The starting design was an antibody Fv that sat across a helix-and-loop surface of a bacterial NAD(P)H-dependent oxidoreductase, with both chains in contact.

Target sequence: MKKILVFSTSNSKNSINQKFAKYVANLIPNIKTTLLDINDFEMPIYSIDRENTYGIHPLAHDFKKNVKGHDALIISLAEHNGAYTAAFKNIFDWISRINDGSIWYDKPILLLSTSPGPRGAKTVLNTAKVTFGLMSKGEVTPFSLPEFNKNFDTNTGITDTLLKNELDKCITNFTNSI

Starting design: VH: EVQLVESGGGLVKPGGSLKLSCTASGFTVSSYAMSWVRQTPEKRLEWVAFISYKFDKTYYPDTVKGRFTISRDNAENTLYLQMSSLKSEDTAIYYCARGRGGILDYWGLGTTLTVSS VL: DIQMTQSPSSLSASLGGRVTITCKASQDILKGLAWYQHKPGKGPRLLIHYAKRLAPGIPSRFSGSGSGRDYSFSISNLEPEDVATYYCLQHLNLYSFGAGTKLELK

Here is the predicted structure of the unmutated complex.
């Protein structure tokens, strides 16, 4: 049974990206899902001075160990000021210092984003698609859900038929890449 | 197995000097930040010396600054604490400890220093 | 200099019971807080790191929590081997230990 690591890059308890990531993971049959909370990996802001003094933060090693222990990832990106959340960027900066393999170990990634607005966090999605593609050989499958409150219902999932069909295609591509 | 073995403790008169050693096995001392921590007779734990993960930068609390020097010998896989101008307040059990991202994850059994007339 | 205020200084409790020890930091330590067990003739033993994470091989009856300045450590289902002195340590900016809590059985 394939194991998929699932997390939102939002550090909010009521994250729409967390809801969306969990929904998408539940659409994939015959997988074991690990839902990771990035708040369990809160670290001081990365600096080379901190690394030189104390070494790489052990929570960075723990995070990367979770990545290594799974066959693929589902990541739902929240967008803060057109960029990654500070919470996720800090984790990303710390784990990038570990040199035991590529940052995502070349694992396939279903890379999601959503926001309340019409852009669906597409700016950070596009940034991450490029960056993860350069840093890792695994296939990155992107999907953005705009206007979360309009297009997502807690009980039935995505309410727009064209968006649901697009997501289903993304899920098929992602599962074929595992 | 990770092990740390301290040695070199003993009885010293005030104003004297002593060098403690800590031999490591199961890991390379140059690959970690390392510390000396002491337990006083009052059962207080006090950090007394630190050597950084990279560039061997050393740090000390004001209570021992200028009197204690931490160093390591990578060929012998050994950490040292050179102590001088010893005071009765330096009487303690001295532990070496391995740092991993700031956490002191492995400690030795300690070596006892008594500073007494 | 970050100061750690640990309470209580001593505890007496029954086998199978539960105890809680607290540490308060003089400033936010960003969950850079560890808990140690220390017994005479041995080196300190790491129990909890990063406020709530069990060290390898530590039983789940030990637990930690907290954030900011305020941290707690608990032992449930107390056993005879839990008789020891317990220390908190902040490790955000070098090191500061709490004064310790001596645990005894009734």
């Amino acid at each position: 049974m394939k194991k998929i690591l699932v997390f939102s890059t939002s550090n909010s308890k009521n994250s729409i990206n967390q809801k969306f990531a969990k929904y998408v993971a539940n659409l994939i049959p015959n997988i074991k899902t690990t839902l990771l909370d990035i708040n369990d990996f809160e670290m001081p802001i990365y600096s080379i001075d901190r690394e030189n003094t104390y070494g790489i933060h052990p929570l960075a090693h723990d995070f990367k160990k979770n990545v290594k222990g799974h066959d693929a990832l589902i990541i739902s990106l929240a967008e803060h000021n057109g960029a990654y959340t500070a919470a996720f960027k800090n984790i990303f900066d710390w784990i990038s210092r570990i040199n035991d393999g590529s940052i995502w170990y070349d694992k396939p990634i279903l890379l999601l984003s959503t926001s309340p607005g019409p852009r669906g966090a597409k700016t950070v999605l596009n940034t991450a698609k490029v960056t993860f593609g350069l840093m890792s050989k695994g296939e990155v499958t992107p999907f953005s859900l705009p206007e979360f409150n309009k297009n997502f219902d807690t009980n039935t999932g995505i309410t727009d038929t064209l968006l649901k069909n697009e997501l289903d295609k993304c899920i098929t591509n992602f599962t074929n890449s595992i | 197995e990770v092990q740390l073995v301290e040695s070199g403790g003993g009885l010293v008169k005030p104003g004297g000097s002593l060098k403690l050693s800590c031999t490591a096995s199961g890991f390379t001392v140059s690959s970690y930040a390392m510390s000396w921590v002491r337990q006083t007779p009052e059962k207080r734990l006090e950090w007394v010396a630190f050597i950084s993960y990279k560039f061997d930068k050393t740090y000390y609390p004001d209570t021992v600054k200028g009197r204690f020097t931490i160093s390591r010998d990578n060929a012998e896989n050994t950490l040292y604490l050179q102590m001088s101008s010893l005071k009765s307040e330096d009487t303690a059990i001295y532990y070496c400890a391995r740092g991993r991202g700031g956490i002191l994850d492995y400690w030795g059994l300690g070596t006892t220093l008594t500073v007494s007339s | 200099d970050i100061q750690m205020t640990q309470s209580p200084s001593s505890l007496s409790a029954s086998l199978g019971g539960r105890v809680t020890i607290t540490c308060k930091a003089s400033q936010d330590i960003l969950k850079g807080l560890a808990w140690y067990q220390h017994k005479p003739g041995k080196g300190p033993r790491l129990l909890i790191h990063y406020a709530k994470r069990l060290a390898p091989g530590i039983p789940s009856r030990f637990s930690g929590s907290g954030s900011g300045r305020d941290y707690s450590f608990s032992i449930s289902n107390l056993e005879p081997e839990d008789v020891a002195t317990y220390y908190c340590l902040q490790h955000l900016n070098l090191y500061s230990f709490g004064a310790g809590t001596k645990l005894e059985l009734k």

Numbering runs sequentially along each chain. Every structure and outcome here reflects a computed view of the interface, with nothing measured in the lab.

CDR-H2 lay against target residues N52 to G55. Heavy-chain Y53 and K54 made main-chain hydrogen bonds to that stretch, and heavy-chain F50, S52 and F55 packed around it. Target Y54 was hydrogen-bonded by the backbones of heavy-chain G101 and light-chain L94. Light-chain L30 and L92 covered target P44, light-chain Y50 rested on target H57 to L59, and light-chain K31, K52 and R53 formed salt bridges with target E42, D40 and D62, respectively. Each candidate was built on the best design so far, which I call the baseline.

## Candidate 1

My read on light-chain R53T was a probable loss in predicted affinity. The arginine had bonded to the backbone of target D40, packed against L59 and paired with D62. Threonine only grazed target L59 and D62, and light-chain L30 lost its contact with target P44. The shorter side chain apparently lacked the reach, and the starting design remained the baseline.

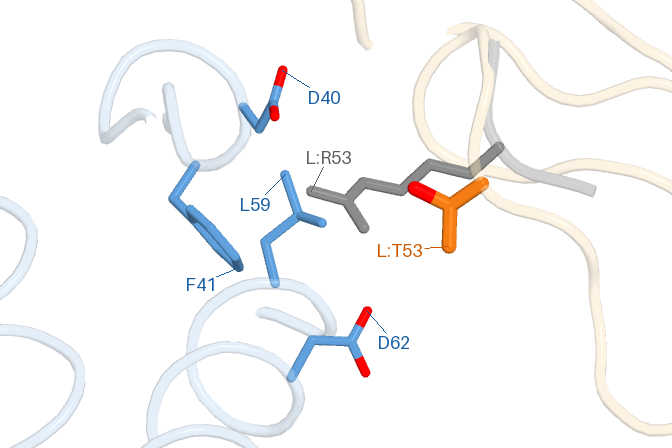
Light-chain R53T beside target D40, F41, L59 and D62, with the old side chain in gray, the new one in orange and target residues in blue. Dashes in these pictures mark polar contacts in a single prediction; the text follows the consensus of the predictions, so the two can differ.

## Candidate 2

With heavy-chain R100N + light-chain G32L + H91D + N93D, the binder was predicted to bind better. Heavy-chain N100 settled against target P58, which the arginine had only brushed. Light-chain positions 32 and 91 had made no stable contact before; now L32 packed against target P44 and the backbone of D91 bonded to target R50. Light-chain position 93 stayed peripheral.

The neighbors adjusted too: light-chain L92 gained a backbone bond to target R50, light-chain Y50 moved from target H57 and P58 to E42, and light-chain L30 left target P44. The new packing and bonds plausibly helped, though no single substitution can take the credit. All four were carried forward.

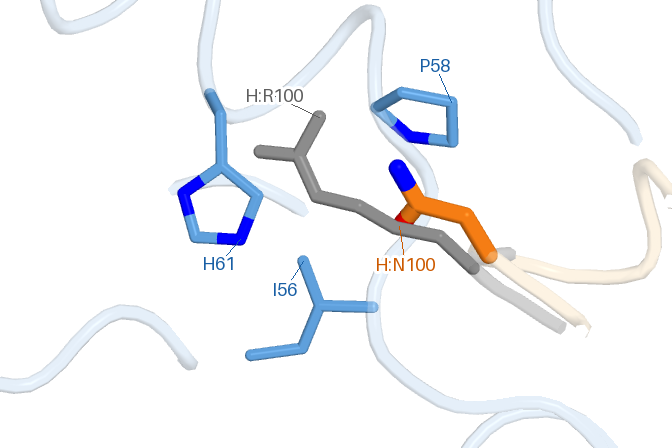
Heavy-chain R100N beside target I56, P58 and H61.

## Candidate 3

The binder bearing heavy-chain N100H + light-chain L32F was modelled as engaging the target less tightly than the baseline. Histidine kept the contact with target P58, and phenylalanine reached target R50 as well as P44, but light-chain D91 lost its backbone bond to target R50. The ring may have disturbed that arginine, although the two substitutions were not separated. Neither was kept.

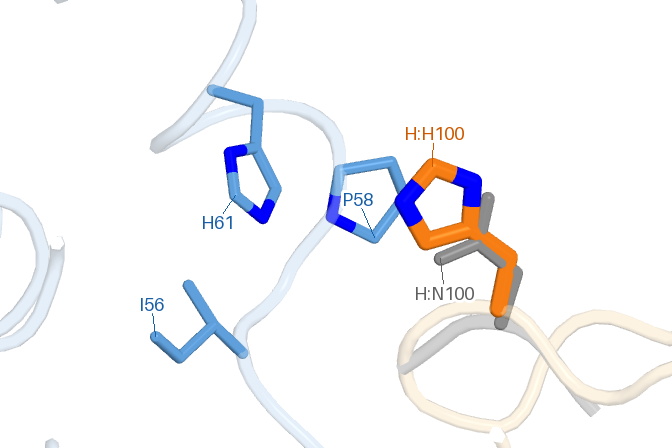
Heavy-chain N100H with target I56, P58 and H61.

## Candidate 4

I read light-chain Y50G + Y95V as a likely drop in computed affinity. Light-chain Y50 had packed against target E42 and light-chain Y95 had skimmed target Y54, whereas neither replacement held a contact. The backbone bonds from light-chain D91 and L92 to target R50 also disappeared, suggesting that one or both rings helped position CDR-L3. Both tyrosines stayed.

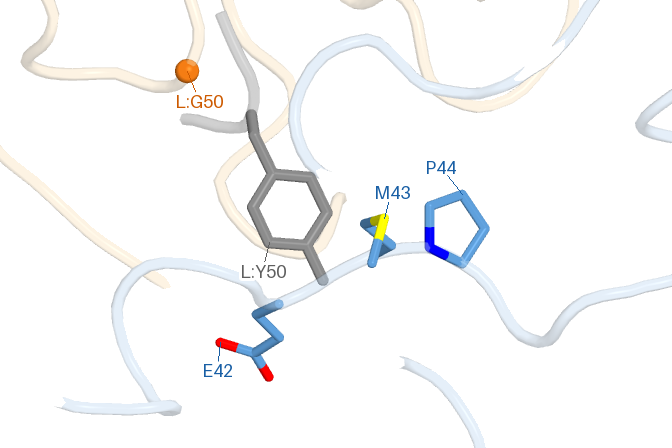
Light-chain Y50G beside target E42, M43 and P44.

## Candidate 5

Once light-chain L94A was made, the binder was expected to bind far worse, and it could no longer be placed reliably on the target. The leucine had bonded to target Y54 through its backbone, which alanine also has, so the contacts alone did not explain the loss. Perhaps the side chain supported the loop's shape. Leucine was retained.

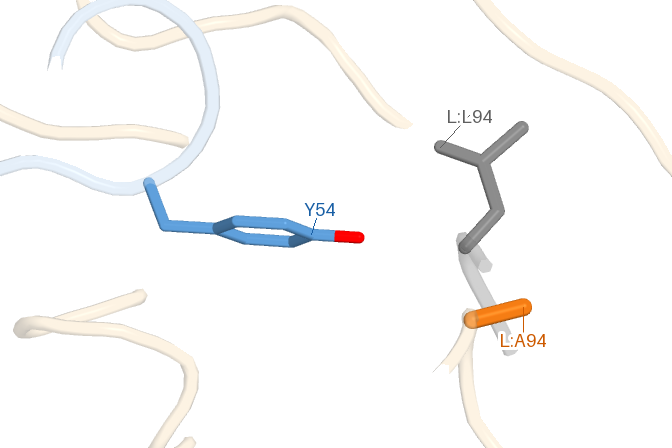
Light-chain L94A next to target Y54.

## Candidate 6

Carrying heavy-chain G101K + G102P + light-chain R53T + D91E, the binder was predicted to hold far less tightly than the baseline. No trustworthy pose emerged, and the set was dropped. In the baseline, heavy-chain G101 had paired with the main chain of target Y54, with heavy-chain G102 close by, while light-chain R53 and D91 held target D40 and R50. Replacing adjacent glycines could have distorted CDR-H3, but the blame was unclear, especially as light-chain R53T had already hurt on its own.

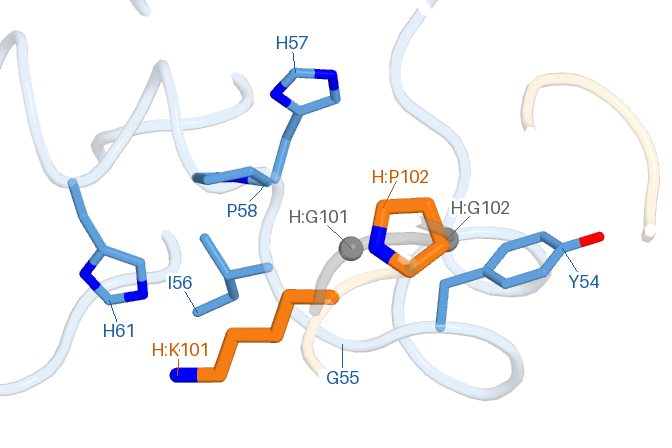
Heavy-chain G101K + G102P with target Y54 to P58 and H61.

## Candidate 7

For heavy-chain Y53D, my read was a large loss in predicted affinity. The tyrosine had packed against target N52, Y54 and G55 while its main chain bonded to those of target N52 and T53. With aspartate, the complex had no dependable arrangement. I suspect the ring helped seat that backbone pairing in a way a small, charged group could not. The baseline stood.

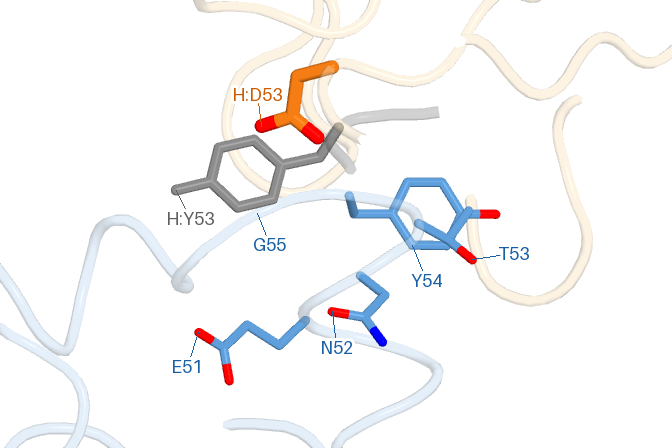
Heavy-chain Y53D against target E51 to G55.

## Candidate 8

With heavy-chain G101E alone, computed binding was far worse. The glycine had bonded backbone to backbone with target Y54, and the glutamate variant found no convincing placement. Such a close approach probably left little room for a side chain, or needed backbone angles that glycine adopts most easily. Glycine stayed.

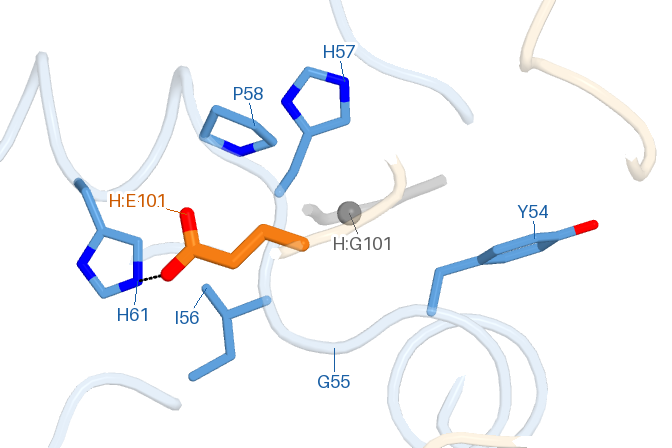
Heavy-chain G101E with target Y54 to P58 and H61.

## Candidate 9

The binder with heavy-chain G102W + light-chain D91E engaged the target much less tightly than the baseline in the prediction. Where glycine had hardly met target Y54, tryptophan packed against target P44, R50, Y54, H57 and W94. Yet light-chain E91 only grazed target Y54, and light-chain positions 91 and 92 both lost their backbone bonds to target R50. The indole may have gained its contacts by displacing CDR-L3, though the longer acid could also have been responsible. The pair was discarded.

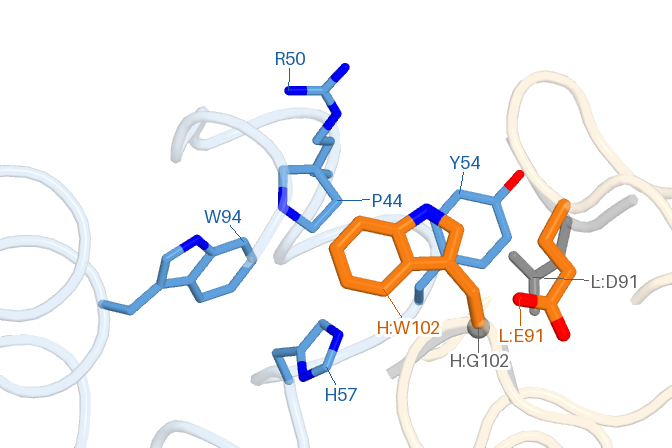
Heavy-chain G102W + light-chain D91E among target P44, R50, Y54, H57 and W94.

## Candidate 10

Heavy-chain I103G + light-chain L92E read as a probable gain in modelled affinity. Both positions actually gave something up: the former its packing against target P58, the latter its backbone bond to target R50, leaving the glutamate just brushing target Y54.

The gains came elsewhere. Heavy-chain A33 now packed against target Y54, heavy-chain Y53 reached target E51, and the backbone of heavy-chain G101 bonded to target R50. A smaller, more flexible CDR-H3 may have let the heavy chain seat more closely, but neither substitution was tested alone. Both entered the baseline.

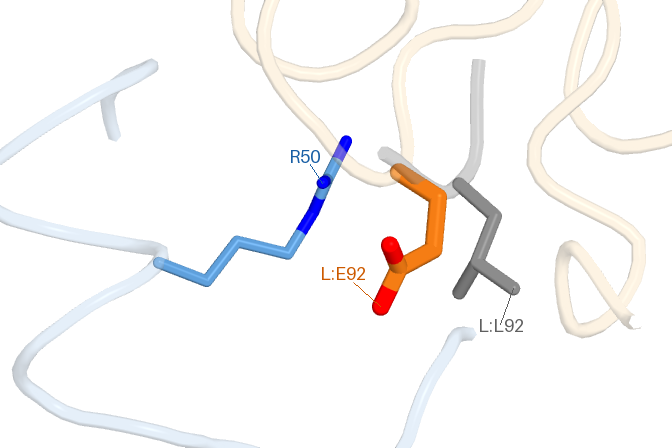
Light-chain L92E beside target R50.

## Candidate 11

When heavy-chain F50Y was made, the binder was predicted to bind far worse. Phenylalanine had packed against target T53 and Y54, and the tyrosine variant had no reliable pose. Since the only addition was a hydroxyl, the ring tip probably lay somewhere too tight or too nonpolar to accept one. Phenylalanine was kept.

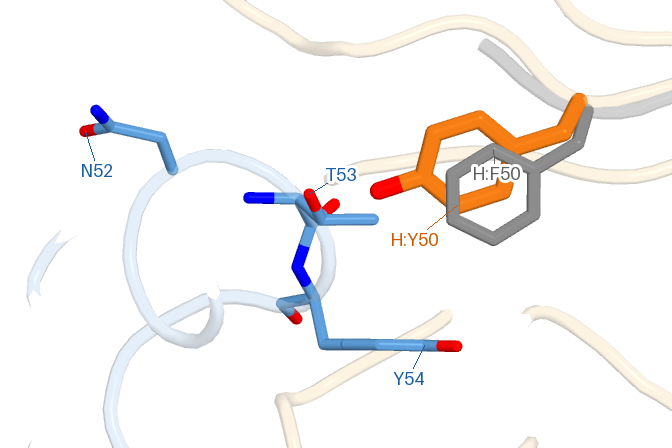
Heavy-chain F50Y, laid onto the earlier design's pose, with target N52, T53 and Y54.

## Candidate 12

Bearing light-chain L32K + Y50R, the binder was expected to engage far less tightly than the baseline, and its position on the target became uncertain. The leucine had been packing against target P44 and R50, and the tyrosine against target E42, M43 and P44. Flexible cations were probably poor replacements over proline and methionine, and the lysine may also have been repelled by target R50. Neither was adopted.

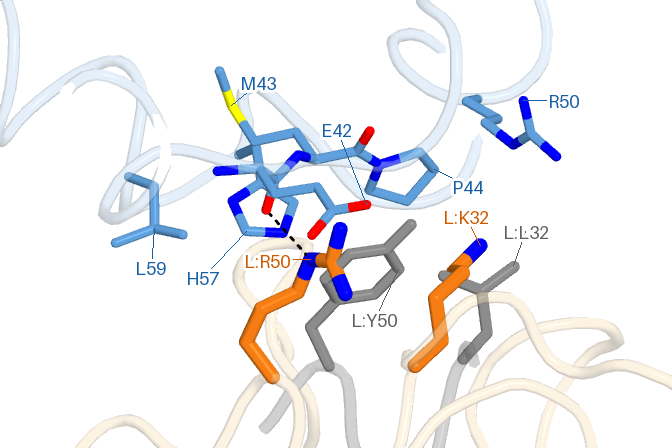
Light-chain L32K + Y50R with target E42, M43, P44, R50, H57 and L59.

## Candidate 13

My read on light-chain R53W was a probable gain in predicted affinity. In this baseline, the arginine had bonded to the backbone of target N39, paired with E42 and packed against L59. Tryptophan gave up the salt bridge, lay across target D40, E42 and L59, and bonded to the backbone of target E42. Taken with the earlier threonine result, this suggested that reach and packing surface mattered more here than positive charge, despite the acidic surroundings. The substitution was carried forward.

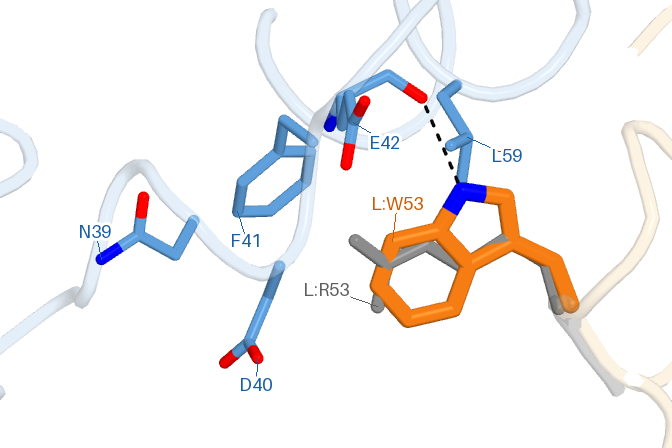
Light-chain R53W beside target N39 to E42 and L59.

## Candidate 14

With heavy-chain F50W + S52L + G99H + G102N, modelled binding was far worse, and no credible complex formed. Heavy-chain F50 and S52 had packed against target T53, while heavy-chain G99 had lightly touched target Y54 and heavy-chain G102 target H57 and P58. Every substitution added bulk near this stretch, so crowding was a reasonable guess, though I could not assign it to one site. The baseline was unchanged.

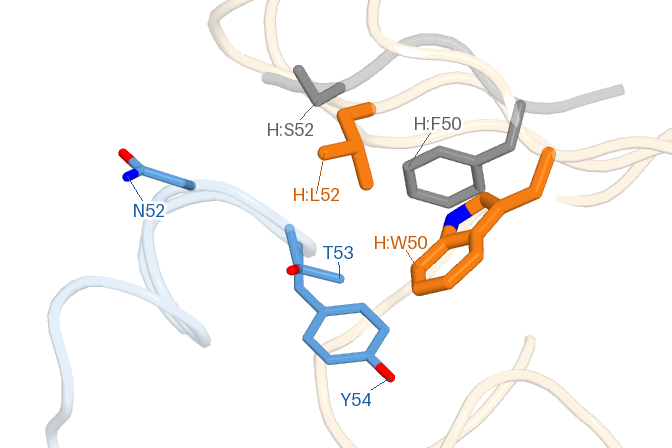
Heavy-chain F50W + S52L against target N52, T53 and Y54.

## Candidate 15

The binder carrying heavy-chain Y53G + F55G + G103P + light-chain W53T was computed to hold much less tightly than the baseline, with no well-defined pose. It had lost the heavy-chain rings covering target E51, N52 and G55, along with the light-chain indole over target D40, E42 and L59. Heavy-chain G103 had made no lasting contact, but proline could have constrained its loop. Lost aromatic packing seemed a likely contributor, and none of the four was kept.

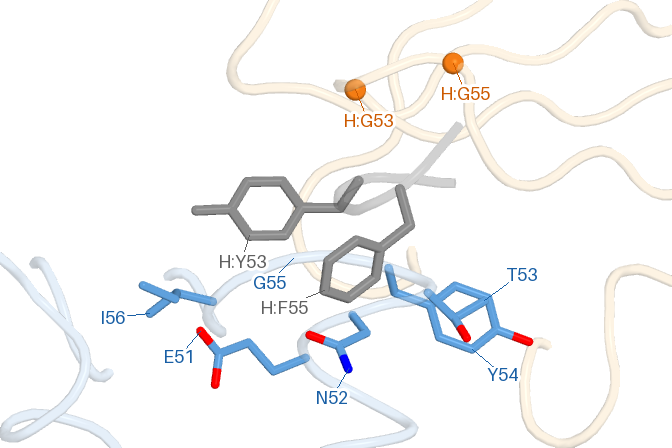
Heavy-chain Y53G + F55G, laid onto the earlier design's pose, with target E51 to I56.

## Candidate 16

I read heavy-chain G99M + G101D as a steep loss in expected affinity. The first glycine had skirted target Y54 and the second had bonded to its main chain; the variant could not be placed with any confidence. Lysine, glutamate and aspartate at heavy-chain position 101 had now all accompanied large losses, consistent with a need for glycine, although only glutamate was tested alone. Both glycines stayed.

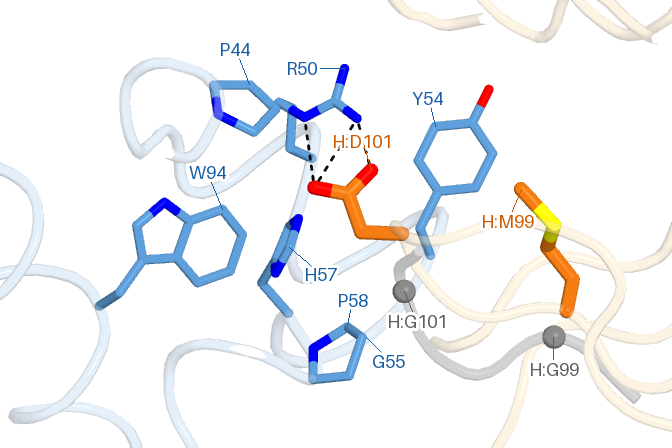
Heavy-chain G99M + G101D among target P44, R50, Y54, G55, H57, P58 and W94.

## Candidate 17

With light-chain D93V, the binder was predicted to bind about equally well. Aspartate and valine each made only glancing contact with target Y54, so this side chain probably contributed little to the interface. The baseline kept its aspartate.

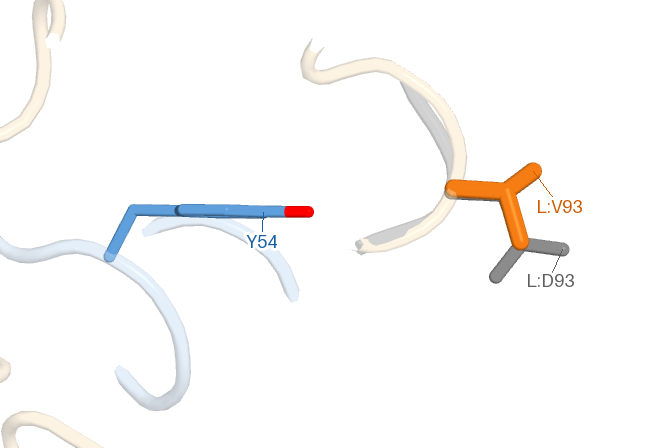
Light-chain D93V near target Y54.

## The final design

The best design was candidate 13, whose predicted binding was far better than that of the start and whose interface was modelled with confidence. It carried heavy-chain R100N + I103G and light-chain G32L + R53W + H91D + L92E + N93D.

Final design: VH: EVQLVESGGGLVKPGGSLKLSCTASGFTVSSYAMSWVRQTPEKRLEWVAFISYKFDKTYYPDTVKGRFTISRDNAENTLYLQMSSLKSEDTAIYYCARGNGGGLDYWGLGTTLTVSS VL: DIQMTQSPSSLSASLGGRVTITCKASQDILKLLAWYQHKPGKGPRLLIHYAKWLAPGIPSRFSGSGSGRDYSFSISNLEPEDVATYYCLQDEDLYSFGAGTKLELK

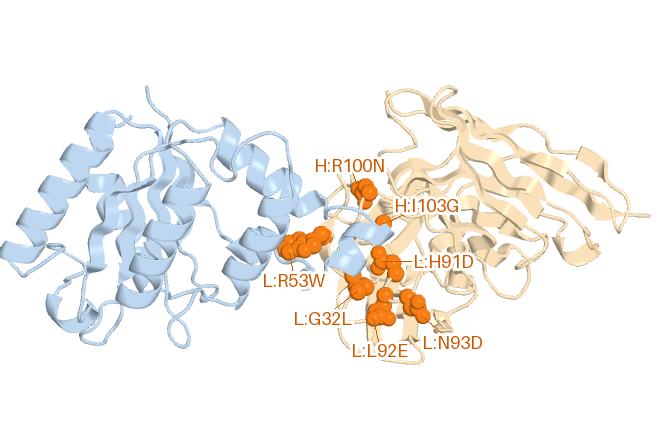
The whole final complex, with the target in pale blue, the binder in pale orange and side chains that differ from the start as orange spheres.

## What this target wants from a binder

The predictions favored a close fit around target N52 to G55, centered on Y54. Heavy-chain Y53, K54 and G101 supplied main-chain pairing, and the backbones of light-chain D91 and L94 bonded to target Y54, which was also enclosed by heavy-chain A33 and F50 and light-chain Y95. The best-supported preferences, each from a single substitution, were phenylalanine at heavy-chain 50, tyrosine at heavy-chain 53, glycine at heavy-chain 101 and leucine at light-chain 94.

Over target D40 to P44 and L59, they favored broad packing surfaces: tryptophan at light-chain 53 and, on evidence from combined substitutions, leucine at light-chain 32 and tyrosine at light-chain 50. Charge pairs bordered that packing in the final model, with light-chain K31 and K52 meeting target E42 and light-chain D91 meeting target R50. Light-chain 93 accepted either aspartate or valine.

The predictions disfavored added bulk or charge at the CDR-H3 glycines, even an extra hydroxyl on heavy-chain F50, and removal of the interface's aromatic rings. Larger side chains that added contacts also fared poorly when the hydrogen bond from light-chain D91 to target R50 was lost along the way.